A tryptophan near the N-terminus of Penicillium profilin, an actin-binding protein, marked the largely helical site addressed by a 71-residue minibinder. All structures and binding effects described here were computed, and none was measured.

Target sequence: MSWQGWVDQTLVGSTKIDKAAIFSAAGDALLATSAGFNVQQGEVQCILRGFEDSIPLYSGGLYVAGEKLMVTKADDQSIFAEKGKEGVCVVRSSQSIVIAHYPETVQPREAASIVGQLANYLTSIGY

Starting binder: SISPEAAEFIIGMAPFLAFLIRNYLRYLARRARGEDDDDDEDDAEERFAPSEEEIREQIRNFLRYVREALQ

Structure prediction before any mutation:
């Protein structure tokens, strides 16, 4: 399956994620994105730094596609951030960074399960 | 008739669904054993364990896609 297939069908097609993108693990290449979801290179570099040191994310927030979100949970594998009742879930695999936005009708746990299981699956098959 | 793109998706999605089901069954087995020494929340497989409803939704979405692709 292509990277775009994972974005369009597995993430957006779940009906729980309305916008998604996948970047290379180094954050230097966009592998796929849903239409209109414009995650910037600099935003991905901040995400990568946050995996290494999450403390600045809690104080400064996270920017995704130009929107500032308040970080609620972060560790070396995942970052969760919210703006009101909608949010962003970021999970890394061995070769990628999966970034997903969920609308206010979706619980963070629902988004986390889909994104995390995809990231874990990608790692299990070498990506 | 099935397009090459639909066939590629169906072939790729099936093992992902199997992976989800395997992780859910492993989660249930661990909970049924009641073991205190497992570290569920720190294990990558356990951190994002899907619920039964989430698996049902994924299967439903997949079958709808297959049905539409087959016309």
């Amino acid at each position: 399956m292509s990277w775009q297939g994972w974005v369009d069908q597995t993430l957006v097609g779940s009906t729980k994620i309305d916008k998604a993108a996948i970047f290379s693990a180094a954050g230097d290449a966009l592998l796929a994105t849903s239409a209109g979801f414009n995650v910037q290179q600099g935003e991905v570099q901040c995400i990568l730094r946050g995996f290494e040191d999450s403390i600045p994310l809690y104080s400064g927030g996270l920017y995704v596609a130009g929107e500032k979100l308040m970080v609620t949970k972060a560790d070396d594998q995942s970052i969760f951030a919210e703006k009101g009742k909608e949010g962003v879930c970021v999970v890394r695999s061995s070769q990628s960074i999966v970034i997903a936005h969920y609308p206010e009708t979706v619980q963070p746990r629902e988004a986390a399960s889909i994104v995390g299981q995809l990231a874990n699956y990608l790692t299990s098959i070498g990506y | 008739s099935i397009s090459p793109e639909a066939a590629e998706f169906i072939i790729g999605m099936a093992p992902f669904l199997a992976f989800l089901i395997r992780n859910y069954l492993r989660y249930l087995a661990r909970r049924a054993r009641g073991e205190d020494d497992d570290d569920d929340e720190d294990d990558a497989e356990e951190r994002f364990a899907p619920s039964e409803e989430e698996i049902r939704e994924q299967i439903r979405n997949f079958l709808r896609y297959v049905r539409e692709a087959l016309q």

At the outset, F16 in the binder's first helix lay against target W6, T10, Q117, L118 and Y121, with further contacts coming from a loop and the second helix. Each design made one swap in the template, the best binder up to that point.

The first design swapped F to H at position 48, where the loop's phenyl ring rested on target V91, A112 and G116. It scored far below the template. Histidine kept the backbone hydrogen bond to target Q117 but lost the packing, suggesting that this nonpolar patch suited a polar ring poorly.

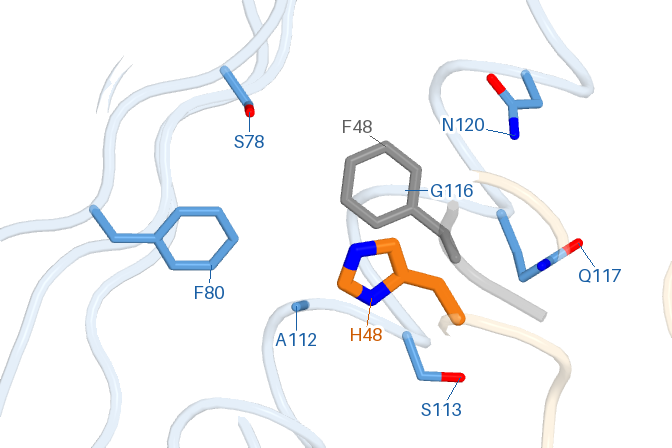
F (gray) to H (orange) at position 48, with target residues including A112, G116 and Q117 in blue. Here and below, any dashes link polar atoms that lie close in one sampled model; the text counts only contacts that most of the models share.

G to A at position 12 altered a first-helix residue that only grazed target M1, W6 and Y121. The swap was predicted to boost binding and entered the template. The new methyl group met target W6, probably filling a small gap while also steadying the helix.

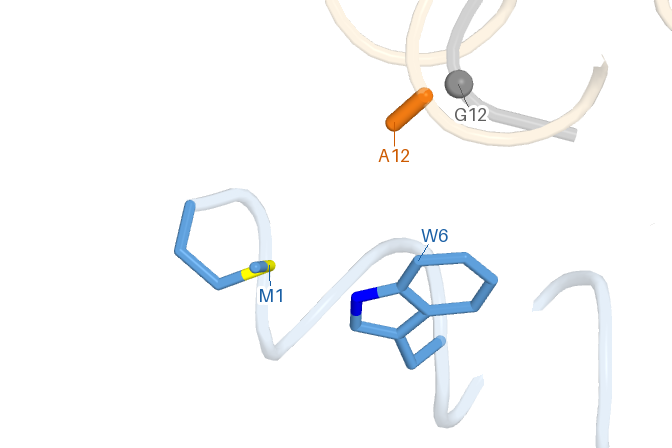
G to A at position 12, beside target M1 and W6.

In the loop, A to H at position 49 replaced a residue whose backbone hydrogen-bonded to target R109. This design scored below the template. Histidine bonded to R109 and, through its backbone, to target S113, but binder F48 lost its own backbone bond to S113. The loop may have been seated less favorably.

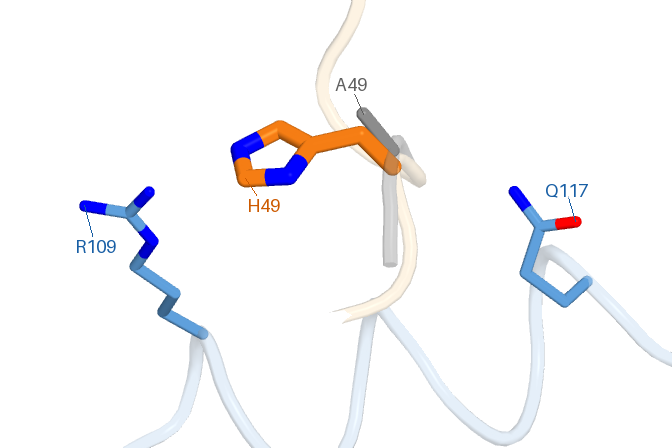
A to H at position 49, near target R109 and Q117.

R to Y at position 64 removed a second-helix arginine that lightly brushed target G13. Predicted binding diminished sharply. Tyrosine found no lasting partner, binder F9 left target G5 and W6, and binder Q58 lost its hydrogen bond to the backbone of target T10. The swap apparently disturbed how both helices sat.

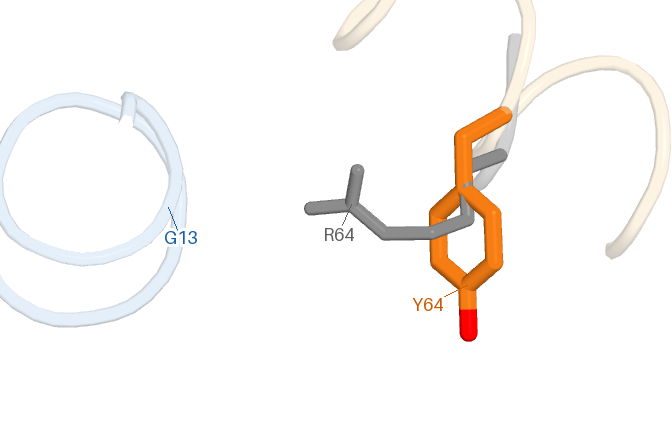
R to Y at position 64, with target G13.

E to D at position 53 shortened a second-helix acid lying near the like charge of target E110. The design scored level with the template and was set aside. Aspartate made no persistent contact, so any repulsion it relieved was presumably minor.

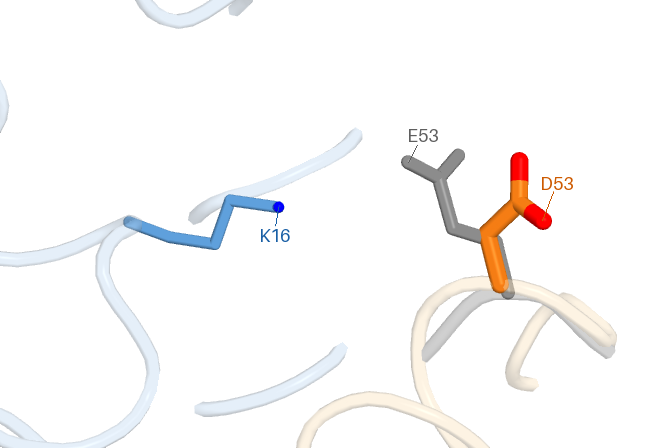
E to D at position 53, near target K16.

The first-helix ring covering target G5, W6 and Q9 was enlarged by swapping F to W at position 9. The result scored below the template. Tryptophan touched the same residues, and binder R47 gained a hydrogen bond to target S78, so the contacts did not explain the decline.

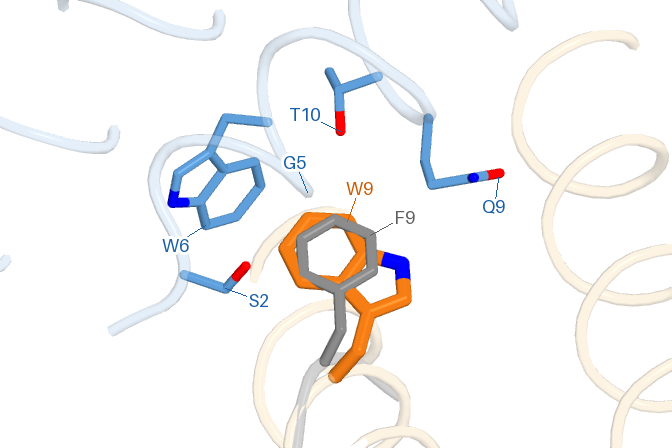
F to W at position 9, among target G5, W6 and Q9.

E to L at position 54 replaced a second-helix glutamate that touched and hydrogen-bonded to target S113. This design scored above the template and succeeded it. Leucine lay across target S113 and I114, and binder F16 also reached I114. Covering that nonpolar side chain, without holding a charge beside it, probably outweighed the lost hydrogen bonding.

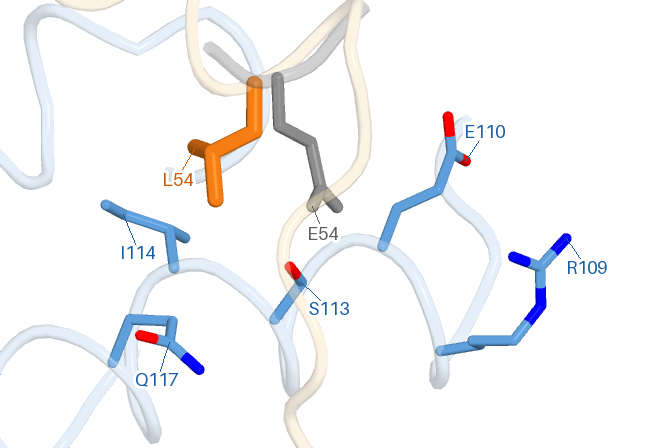
E to L at position 54, facing target S113, I114 and Q117.

L to F at position 54 then put a ring in place of the leucine on target S113 and I114. The swap was predicted to diminish binding, and leucine stayed. Phenylalanine kept I114 but traded S113 for target S14, while binder A12 parted from target W6 and binder F16 from I114. The ring was perhaps too bulky to fit without shifting its neighbors.

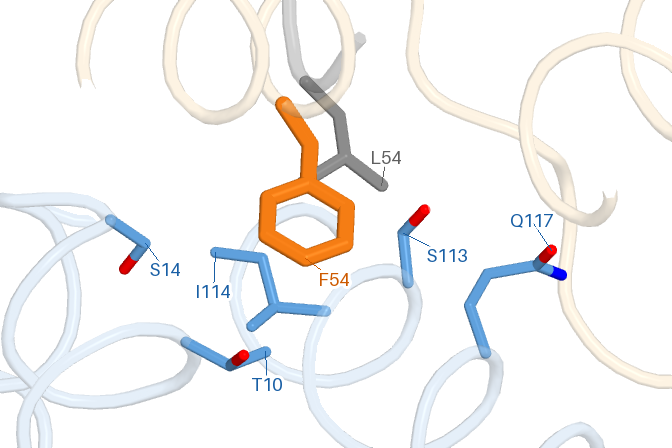
L to F at position 54, with target S14, S113 and I114.

L to K at position 20 changed a first-helix residue that leaned on target Q117. The design scored below the template. Lysine still reached Q117, but binder F9 slipped from target S2 and G5 toward M1, and binder E8 lost its bond to the M1 backbone. A charge may have been costly in this packed position.

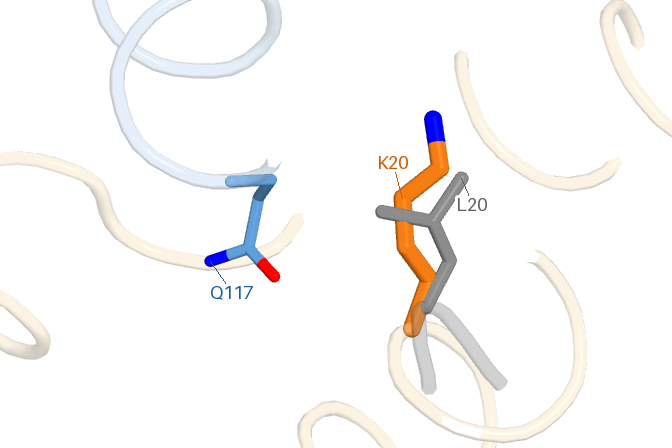
L to K at position 20, against target Q117.

P to R at position 15 exchanged a first-helix proline that was in only faint contact with target Y121. Scoring above the template, this design was carried forward. Arginine settled against Y121, and binder F16 moved from target I114 to Q117. Arginine's long, cationic side chain suits an aromatic neighbor, although removing proline from a helix may also have helped.

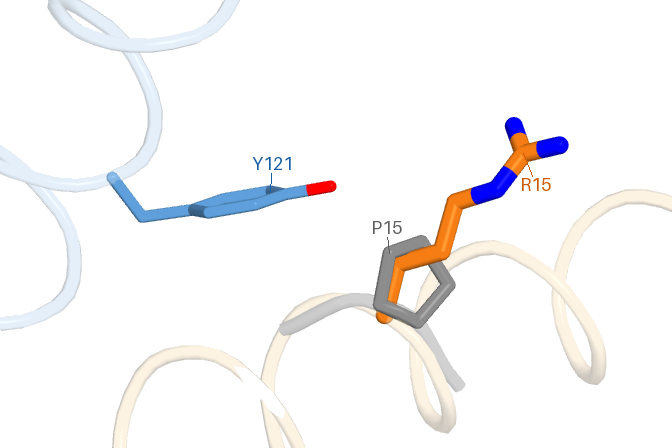
P to R at position 15, beside target Y121.

L to T at position 54 replaced the leucine that now spanned target S113, I114 and Q117. Predicted binding hardly changed, and the template kept leucine. Threonine hydrogen-bonded to S113 while still touching I114, its hydroxyl and methyl groups apparently making up for its smaller size.

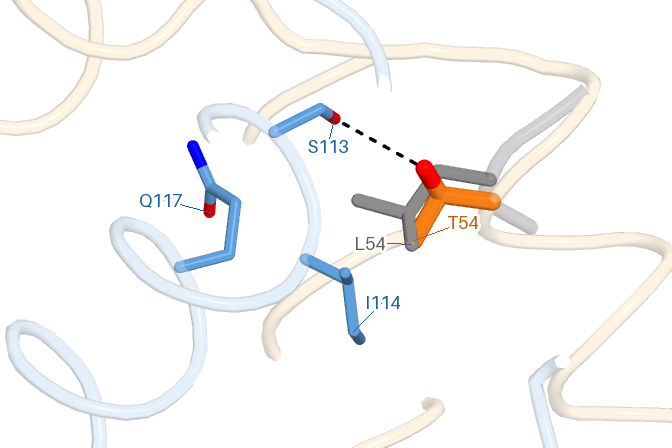
L to T at position 54, near target S113, I114 and Q117.

E to S at position 41 involved a loop residue with no stable partner on the target. The design scored about even with the template and was not kept. Serine was equally unengaged, which probably explained the indifference.

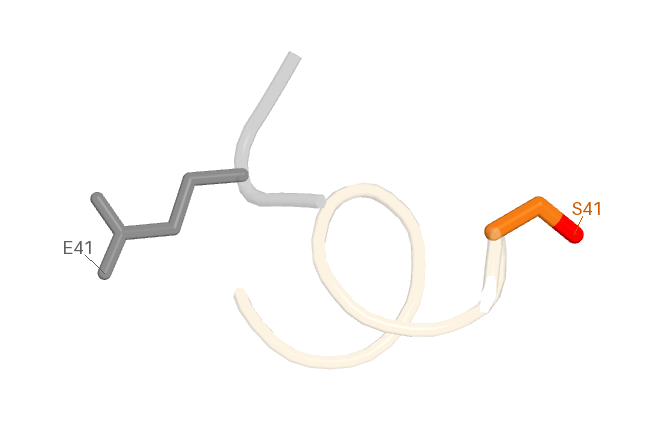
E to S at position 41, with the old binder laid onto the new pose and no target residue close enough to draw.

Another loop swap, P to I at position 50, replaced a proline that skimmed target S113 and Q117. It left predicted binding much as before, so proline remained. Isoleucine pressed against Q117, but binder N23 lost its hydrogen bond to that residue and binder L54 left S113. Gains and losses may have cancelled.

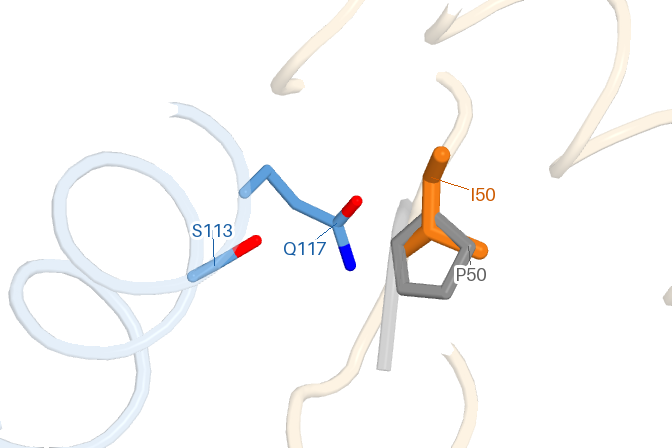
P to I at position 50, alongside target S113 and Q117.

F to W at position 19 widened the first-helix ring resting on target N120 and Y121. The design roughly tied with the template, which stood. Tryptophan added contact with target Q117 and a hydrogen bond to target S124. These were possibly offset by lost polar links from binder N23, R47 and A49 to target Q117, D75 and S113, respectively.

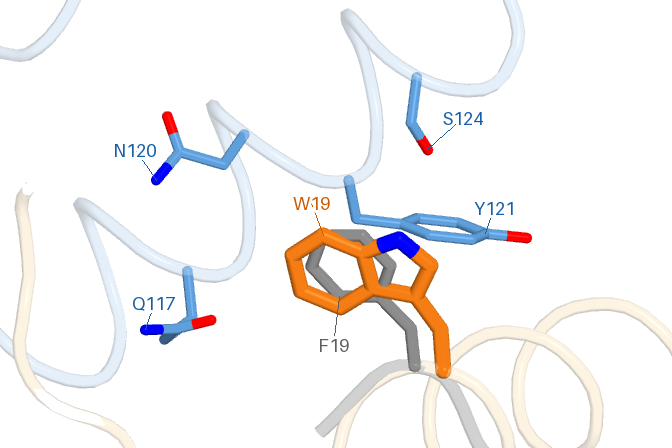
F to W at position 19, among target Q117, N120, Y121 and S124.

A to S at position 44 added a hydroxyl to a loop residue that scarcely reached target N120. No appreciable change in binding was predicted, and alanine was retained. Serine held no regular contact, suggesting that the hydroxyl had little to work with.

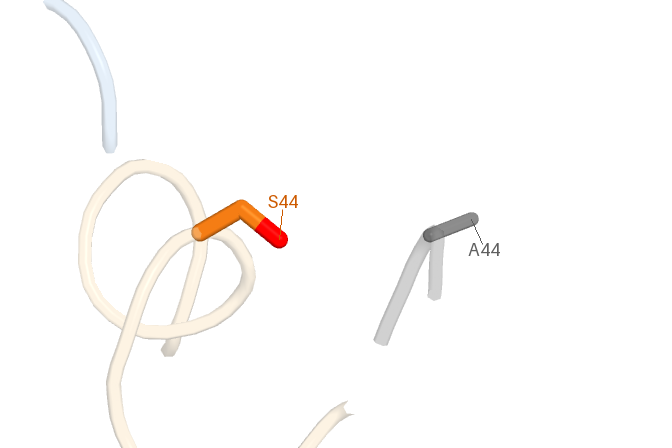
A to S at position 44, with the old binder overlaid on the new pose and no target residue near enough to show.

F to Y at position 19 gave a hydroxyl to the ring on target N120 and Y121. This design scored on a par with the template and did not replace it. Tyrosine kept both partners, though binder L54 lost touch with target S113. The aromatic surface common to all the residues tried here seemed sufficient.

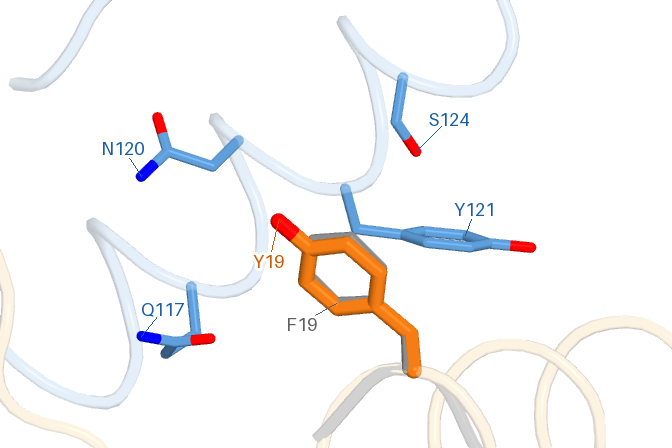
F to Y at position 19, with target Q117, N120, Y121 and S124.

E to Q at position 57 neutralized a second-helix glutamate that lay against target K16 in a salt bridge. Predicted binding held about steady, and the template was unchanged. Glutamine rested on target S14 instead, implying that the bridge was worth little more than this alternative contact.

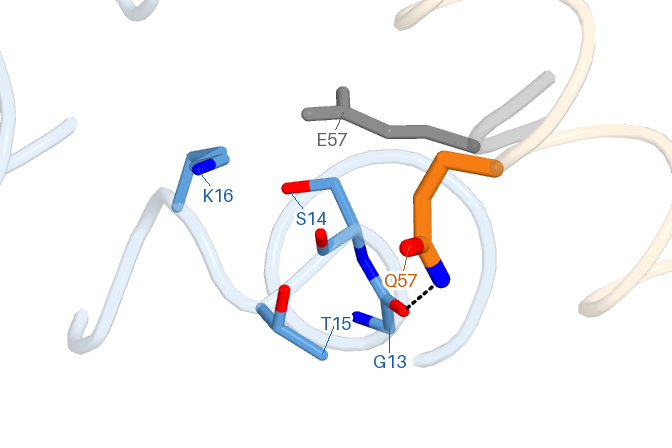
E to Q at position 57, near target S14 and K16.

The best design combined G to A at position 12, P to R at position 15 and E to L at position 54. It scored far above the starting binder, and its interface was predicted with confidence.

Final binder: SISPEAAEFIIAMARFLAFLIRNYLRYLARRARGEDDDDDEDDAEERFAPSEELIREQIRNFLRYVREALQ

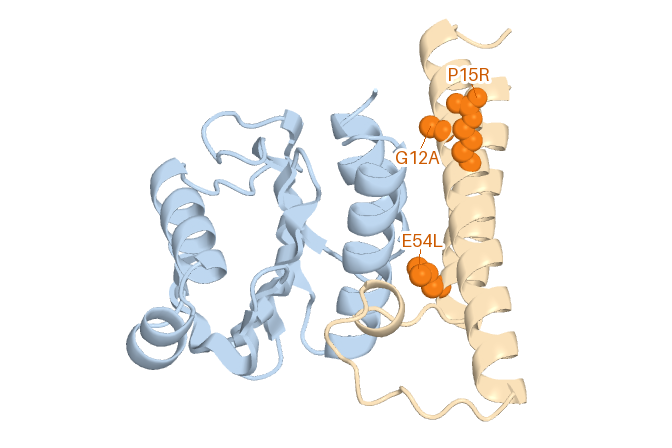
The final complex, with the target in pale blue, the binder in pale orange and the side chains that differ from the start as orange spheres.

The predictions favored a first helix fitted closely to the target's aromatic residues: binder F9 and a small A12 against target W6, binder R15 and an aromatic residue at position 19 against target Y121, and binder F16, never itself varied, bridging both. They also favored a nonpolar ring at loop position 48, over target V91, A112 and G116, and a modest, uncharged side chain at position 54, leucine or threonine, reaching both target S113 and I114.

Around this core, the model placed binder N23 on target Q117, binder R47 on target D75 and D76, and binder Q58, N61 and R64 along target Q9 and T10. Of these polar residues only R64 was varied, and arginine was strongly preferred to tyrosine. Binder positions 41, 44, 50, 53 and 57 tolerated the swaps tried. The predictions argued against larger rings at positions 9 and 54, lysine at 20, histidine at 49 and, most strongly, histidine at 48 and tyrosine at 64.